# Designing a nanobody against a Roseovarius Roadblock/LAMTOR2 protein

The target was a Roadblock/LAMTOR2 domain-containing protein from Roseovarius, possibly a single domain of it.

Target sequence: MNIAEYLDQMRRDIPDCSLVSFGDLRTGLSLRASAADPLRQDQLEEILQHAAFTFSVSDALAATGETETADQQSAIVARPQGVLIFVRSPDEPSDVICCLCRDATAETRVVNGANKLFHGMAGGS

Starting nanobody, numbered sequentially along the chain: EVQLQASGGGFVQPGGSLRLSCAASGSLSSLDMVGWFRQAPGKEREFVSAIRGSGSSTSYYADSVKGRFTISRDNSKNTVYLQMNSLRAEDTATYYCAPIEIRAGSFILLYWGQGTQVTVSS

Co-folded model of the target and the binder:
């Protein structure tokens, strides 16, 4: 199963999930996406910028030594129109899955789906 | 749930001071942390400062504002303040405040309404 097919299956398997995208936090490139409604490339890049920013805040707070944000793999941004859920690869932290879901109850399914993809990629390299 | 509203922005000369307010719609002590963020036109949004909602007044600062900005809270007014001193042109931005929740394995940022504009110009 290629990445595009996997993202489609992941989106369908997560209740009330309208977007699953795969991108690179270092370059800011959205590499593949599955969306219920088509998104422009600049919209996908904006979501990736949100992911990079959110992880940068998490990492900055962890560096101060008082938080349990060390090794944070996932991040959530709650918005009026739903939540963004981000999961970065533990083995290649520039690799990120970004999801747009109705609410944060999707987090576990998103983390599990992202990890399955990341582990498949690591095992195949 | 608890909503935060930023206010207190304005025009100020370099070297000047402003105090921003972040008013909570409910109990500030129910929040894990409150964070300040800013975004200048054409630039990426950045972290400025954060404070716990209750208990210890432990405070966090981005390197770019350390020594110039002070975050504080007044739980009786359900308000967090950002005192900005020695302002520079590069501090010009829209400033936002938002709740932050930190859990094992997960970092949660609750997004916010409109921010407050700070303009530092001679």
């Amino acid at each position: 199963m290629n990445i595009a097919e996997y993202l489609d299956q992941m989106r369908r398997d997560i209740p009330d999930c309208s977007l699953v995208s795969f991108g690179d936090l270092r370059t800011g490139l959205s590499l593949r996406a599955s969306a219920a409604d088509p998104l422009r490339q600049d919209q996908l890049e904006e979501i990736l910028q949100h992911a990079a920013f959110t992880f940068s805040v998490s990492d900055a707070l962890a560096a101060t030594g008082e938080t349990e944000t060390a090794d944070q793999q996932s991040a959530i941004v709650a918005r009026p129109q739903g939540v963004l859920i981000f999961v970065r690869s533990p083995d290649e932290p520039s690799d990120v899955i970004c999801c747009l879901c109705r609410d944060a109850t999707a987090e576990t399914r998103v983390v599990n789906g992202a990890n399955k993809l990341f582990h498949g990629m690591a095992g195949g390299s | 749930e608890v909503q935060l509203q930023a206010s207190g922005g304005g025009f100020v000369q370099p070297g000047g001071s402003l105090r921003l307010s972040c008013a909570a719609s409910g109990s500030l002590s129910s929040l894990d942390m409150v964070g300040w963020f800013r975004q200048a036109p054409g630039k990426e949004r950045e972290f400025v400062s954060a404070i716990r909602g209750s208990g210890s007044s432990t405070s966090y600062y981005a390197d770019s504002v350390k020594g110039r900005f002070t975050i504080s809270r007044d739980n009786s007014k359900n308000t967090v303040y950002l005192q900005m001193n020695s302002l520079r042109a590069e501090d010009t931005a829209t400033y936002y405040c938002a709740p932050i929740e930190i859990r094992a394995g997960s970092f949660i940022l609750l997004y916010w309404g409109q921010g407050t504009q700070v303009t530092v110009s001679s």

All structures and binding effects described here were predicted by computation, and none was measured.

## Design 1: S106V and Y111W

Changing S106V and Y111W together in CDR3 ranked higher than the starting nanobody. S106 had hydrogen-bonded to the target's Q72 and E107, and valine traded those bonds for packing against target I76. W111 kept the tyrosine's backbone pairing with target A78 and its contact with R79, while its larger ring also reached P80. Either new nonpolar contact could have contributed, and both changes were carried forward.

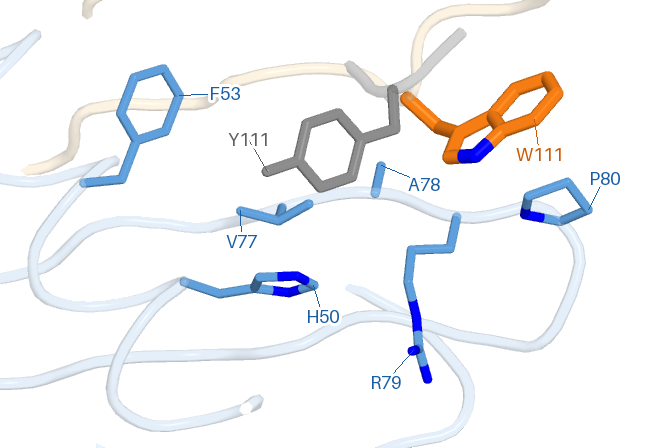
Y111W beside target A78, R79 and P80, with the old side chain in gray, the new one in orange and target residues in blue. These views use one predicted model apiece and draw its polar contacts as dashes; the discussion ignores those that don't recur across predictions.

## Design 2: V106A and F107Q

The pair V106A and F107Q ranked far lower than the running best. Binder F107 had lain against T54, V57, S58 and L61 of a target helix while its backbone paired with S74 and I76 of a target strand. Replacing that ring and shortening its neighbor plausibly removed too much hydrophobic surface, but the new complex was too uncertain to show contacts.

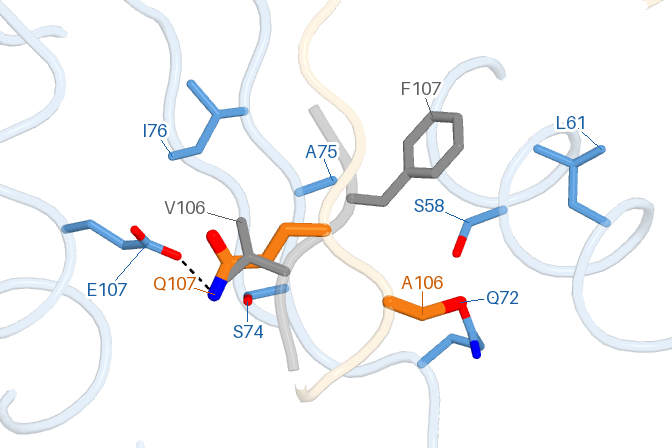
V106A and F107Q near target S58, L61, S74 and I76.

## Design 3: F107L

On its own, F107L was predicted to be harmless, ranking about level with the running best. Leucine still touched target V57 and S58 and paired with I76, but gave up T54, L61, A75 and the backbone bond to S74. New contacts elsewhere, including binder L109 against target F53, may have compensated. With no clear gain, phenylalanine stayed.

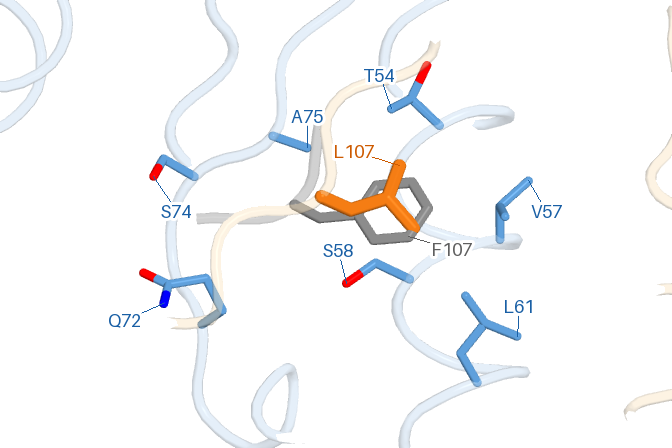
F107L among target T54, V57, S58 and L61.

## Design 4: V106D and W111V

Together, V106D and W111V were predicted to be very harmful. Aspartate lost the packing on target I76 and put a negative charge beside target E107. Valine at 111 only grazed target A78, without the former backbone pairing or the contacts with R79 and P80. Charge repulsion and lost packing were both plausible causes.

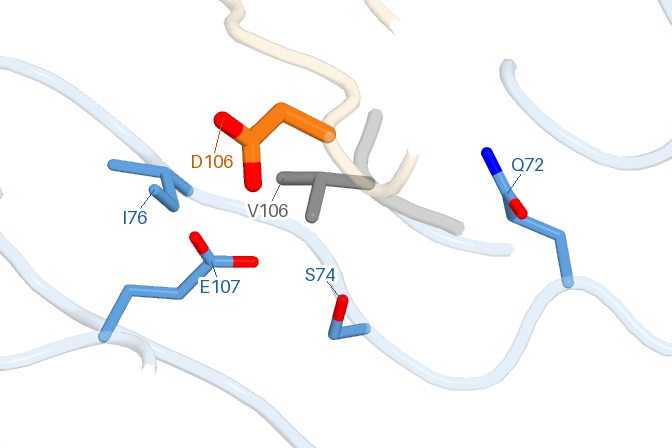
V106D near target Q72, S74, I76 and E107.

## Design 5: R52K

The CDR2 change R52K left the ranking essentially unchanged. Neither arginine nor lysine held a lasting contact with the target in this comparison, so exchanging one positive side chain for another probably had little to disturb. Arginine was retained.

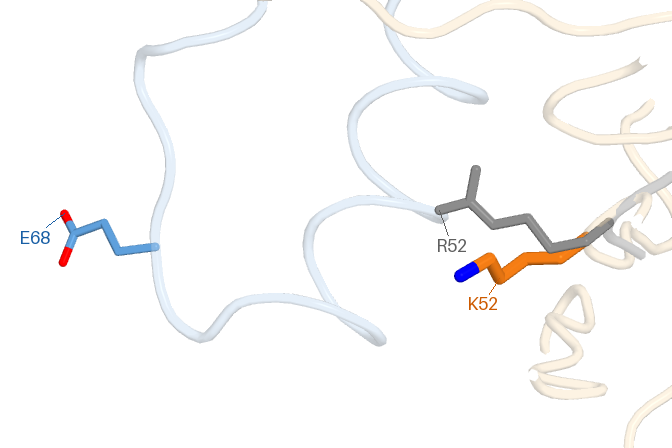
R52K with target E68.

## Design 6: V106T

With V106T, the design ranked far higher and became the running best. Threonine kept valine's packing on target I76 and added hydrogen bonds to S74, E107 and the Q72 backbone. It has nearly valine's shape, with a hydroxyl replacing a methyl, so it apparently combined the polar bonding of the original serine with the packing of valine.

Elsewhere, binder R45 and Y60 gained contacts with target H50 and A60 respectively, and binder R52 bonded to the backbone of target E66.

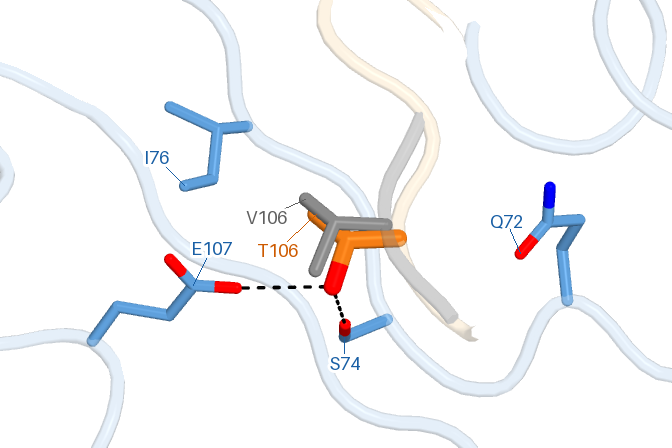
V106T among target Q72, S74, I76 and E107.

## Design 7: A104Y and L109Y

Introducing A104Y and L109Y sent the design far lower in the ranking. A104 had only brushed target Q72, and Y104 found no stable partner. Y109 kept the backbone pairing with target I76 and A78, hydrogen-bonded to H50 and T54, and packed against T54 and V77.

However, binder R45 lost target H50, F47 lost A60, and R52 lost its bond to E66. The bulkier residue at 109 may have shifted the nanobody along the helix, though Y104 could also have been responsible.

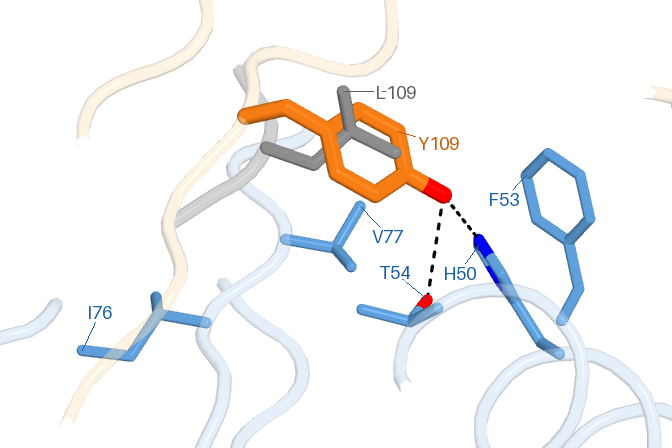
L109Y near target H50, F53, T54 and V77.

## Design 8: F107S and L109V

F107S with L109V was predicted to do substantial harm. Serine hydrogen-bonded to target S58 but gave up the ring's packing against the helix and the backbone bond to I76. V109 touched target I76 but no longer paired with I76 and A78. Both the hydrophobic contact and the strand pairing had eroded, and a new salt bridge from binder R52 to target E66 evidently did not make up for it.

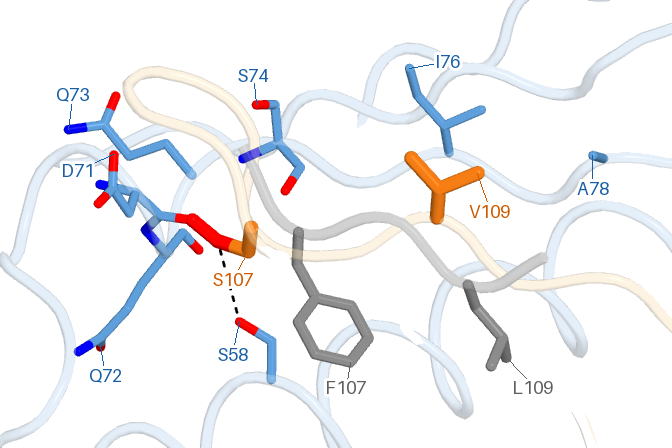
F107S and L109V near target S58, S74, I76 and A78.

## Design 9: F107A and I108T

The design carrying F107A and I108T also ranked far lower. Alanine retained only the contact with target S58 and the backbone bond to I76, while T108 packed on target I76 as isoleucine had. The emptied space against the helix seemed the likelier cause, although a more polar residue at 108 may have added to the cost.

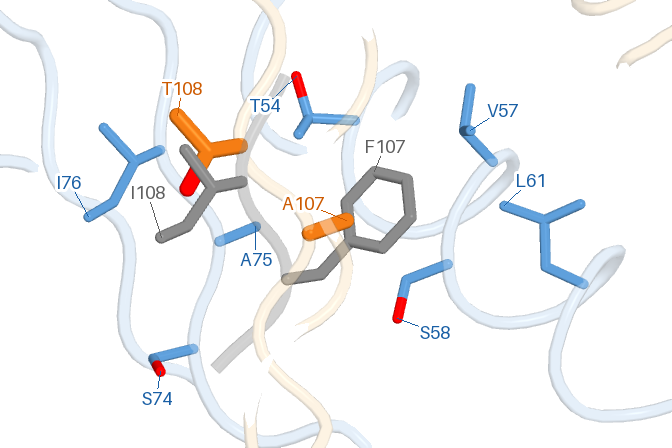
F107A and I108T near target V57, S58, L61 and I76.

## Design 10: L28I and L110Y

L28I and L110Y were jointly predicted to be helpful. Position 28, in CDR1, made no sustained target contact with either residue. In CDR3, L110 had scarcely reached target A78, whereas tyrosine packed against it, and binder T106 also gained packing on target E107. The contacts pointed to Y110, without excluding an indirect effect of I28. Both changes entered the running best.

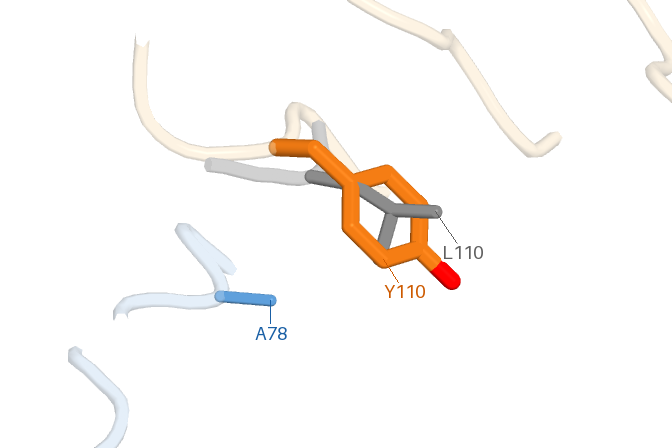
L110Y beside target A78.

## Design 11: Y110N

Y110N ranked lower than the running best. The short, polar asparagine made only marginal contact with target A78. This single change showed that position 110 mattered, probably because a broad ring could cover the exposed alanine on the target strand.

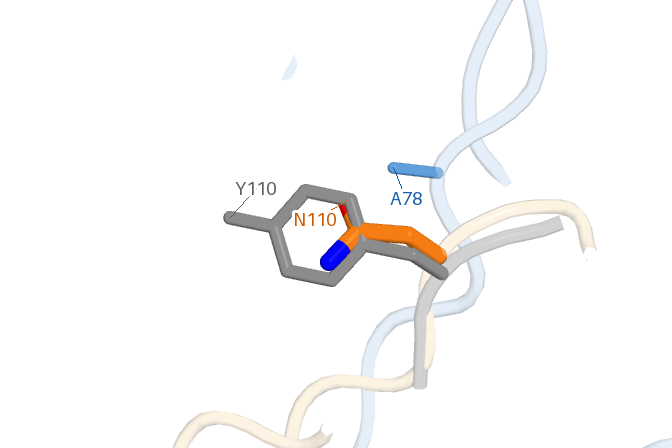
Y110N beside target A78.

## Design 12: G105V and F107W

A large drop in rank followed G105V and F107W. The backbone of G105 had bonded to target Q72, Q73 and S74; valine kept only the S74 bonds and touched D71. Tryptophan preserved the strand pairing and the contacts with target S58 and L61, but lost T54 and V57. The loop may have needed glycine's flexibility, the larger ring may have fitted poorly, or both.

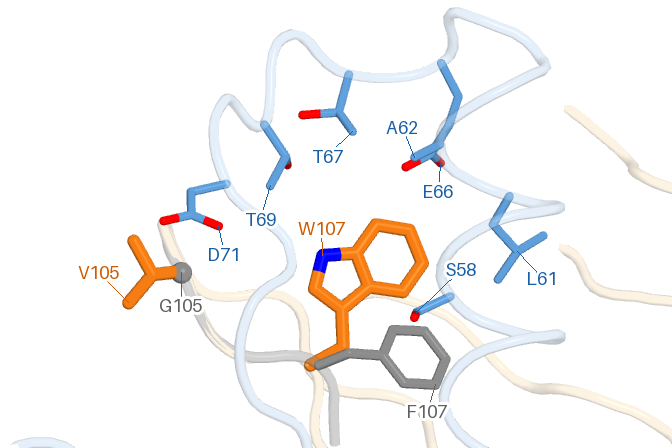
G105V and F107W near target S58, L61, T67 and D71.

## Design 13: G105D and F107W

Pairing G105D with F107W was predicted to be strongly harmful as well. Aspartate lost the bonds to target Q72 and Q73, kept a bond to S74, and brought a like charge close to target E107. W107 again missed target T54 and V57. Because both substitutions at 105 came with tryptophan, their own cost remained unresolved.

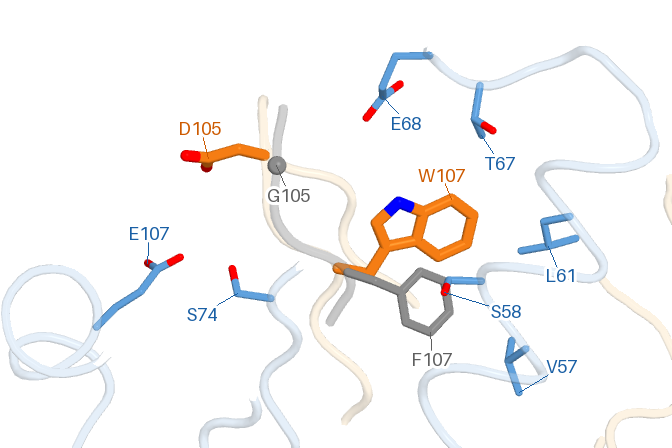
G105D and F107W near target S58, L61, S74 and E107.

## Design 14: S56G and L109Q

With S56G and L109Q, the design ranked lower. Position 56, in CDR2, had no persistent target contact before or after, and Q109 preserved the backbone pairing with target I76 and A78. Binder G105 lost its bond to target Q73 while F107 gained contact with A75, but these small shifts did not clearly explain the result.

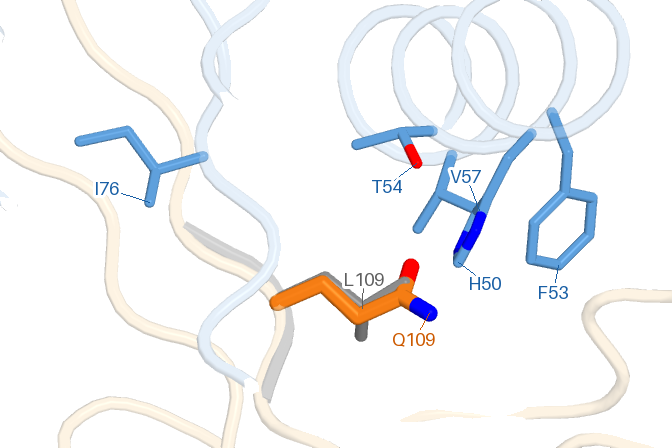
L109Q near target H50, F53, T54 and I76.

## Design 15: R52L and Y110F

The combination of R52L and Y110F fell far lower than the running best. Leucine could not replace the arginine's hydrogen bond to the backbone of target E66, while F110 still packed on target A78. Binder F47 also came away from target A60 and L61. Losing the arginine was a plausible cause, but the missing tyrosine hydroxyl was not tested separately.

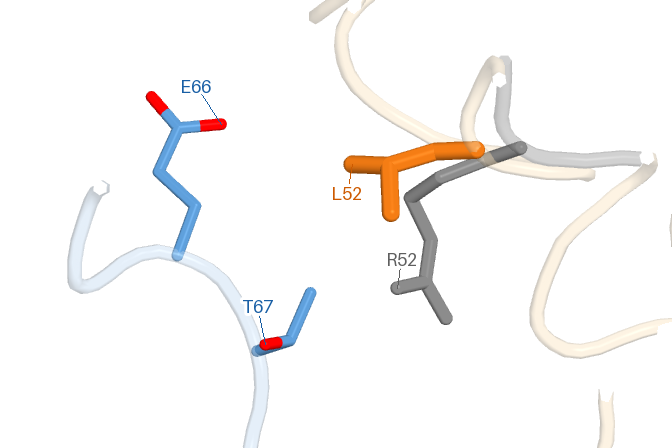
R52L near target E66 and T67.

## Design 16: T58H and F107Q

Considerable harm was predicted for T58H with F107Q. In CDR2, H58 reproduced threonine's hydrogen bond and packing with target E66. Q107 kept the strand pairing, touched target V57 and S58, and bonded to the helix backbone, but lost packing on T54 and L61. Binder F47 also lost target F53 and L61. A polar amide seemed a poor substitute on this largely hydrophobic surface, although H58 could not be cleared.

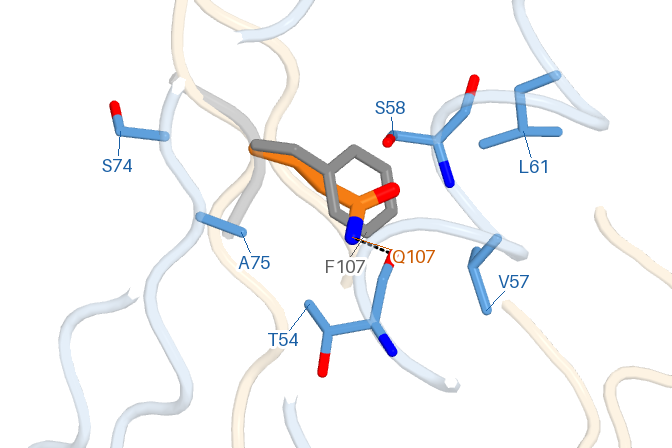
F107Q among target T54, V57, S58 and L61.

## Design 17: F107Y

F107Y alone ranked far lower. Tyrosine still packed on target S58 and L61 and paired with I76, but lost T54, V57 and the backbone bond to S74. The added hydroxyl probably could not be accommodated without moving the ring. Given the earlier tolerance of leucine, the site appeared to need a nonpolar side chain of suitable size more than an aromatic one.

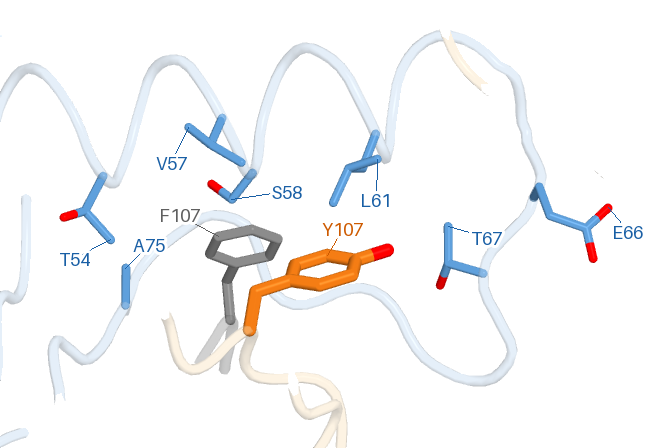
F107Y among target T54, V57, S58 and L61.

## The final design

Design 10 was the best overall, carrying L28I, S106T, L110Y and Y111W. It ranked far higher than the starting nanobody, and its interface was predicted with confidence.

Final sequence: EVQLQASGGGFVQPGGSLRLSCAASGSISSLDMVGWFRQAPGKEREFVSAIRGSGSSTSYYADSVKGRFTISRDNSKNTVYLQMNSLRAEDTATYYCAPIEIRAGTFILYWWGQGTQVTVSS

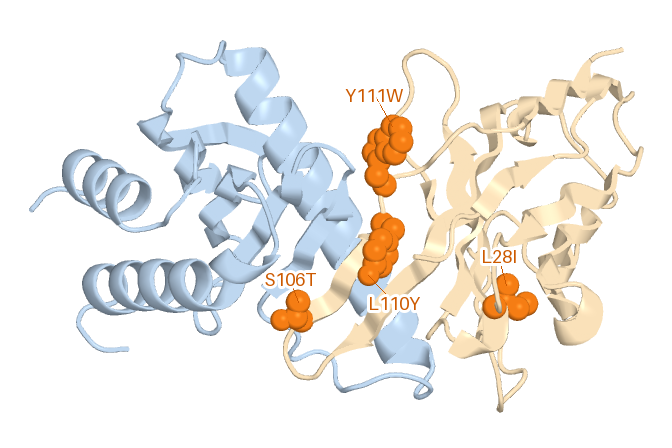
The final complex, with the target in pale blue, the nanobody in pale orange and side chains that differ from the start as orange spheres.

## What this target wants from a binder

The predictions favored a CDR3 that ran along the target's strand, with the backbones of binder residues 105, 107, 109 and 111 pairing with target Q73, S74, I76 and A78. Beside it, framework residues F37, R45, F47, Y60 and W112 covered the target's helical face from H50 to T64. These were never varied, nor was binder R103, which formed a salt bridge with target E107.

The clearest preferences were for threonine at binder position 106, offering both packing and hydrogen bonds, and a medium-sized, wholly nonpolar residue at 107, either phenylalanine or leucine. Tyrosine at 110 was favored for covering target A78. Tryptophan at 111, reaching target R79 and P80, had less direct support, as did keeping G105, L109 and R52, since most of that evidence came from paired changes.

The predictions argued against tyrosine at 107 and asparagine at 110 and, less directly, against small, polar or oversized residues at 107 and acidic residues at 105 or 106, close to target E107. New hydrogen bonds accompanied the large gain at 106, where packing was preserved, but did not rescue designs that lost contact with the target's hydrophobic helix face.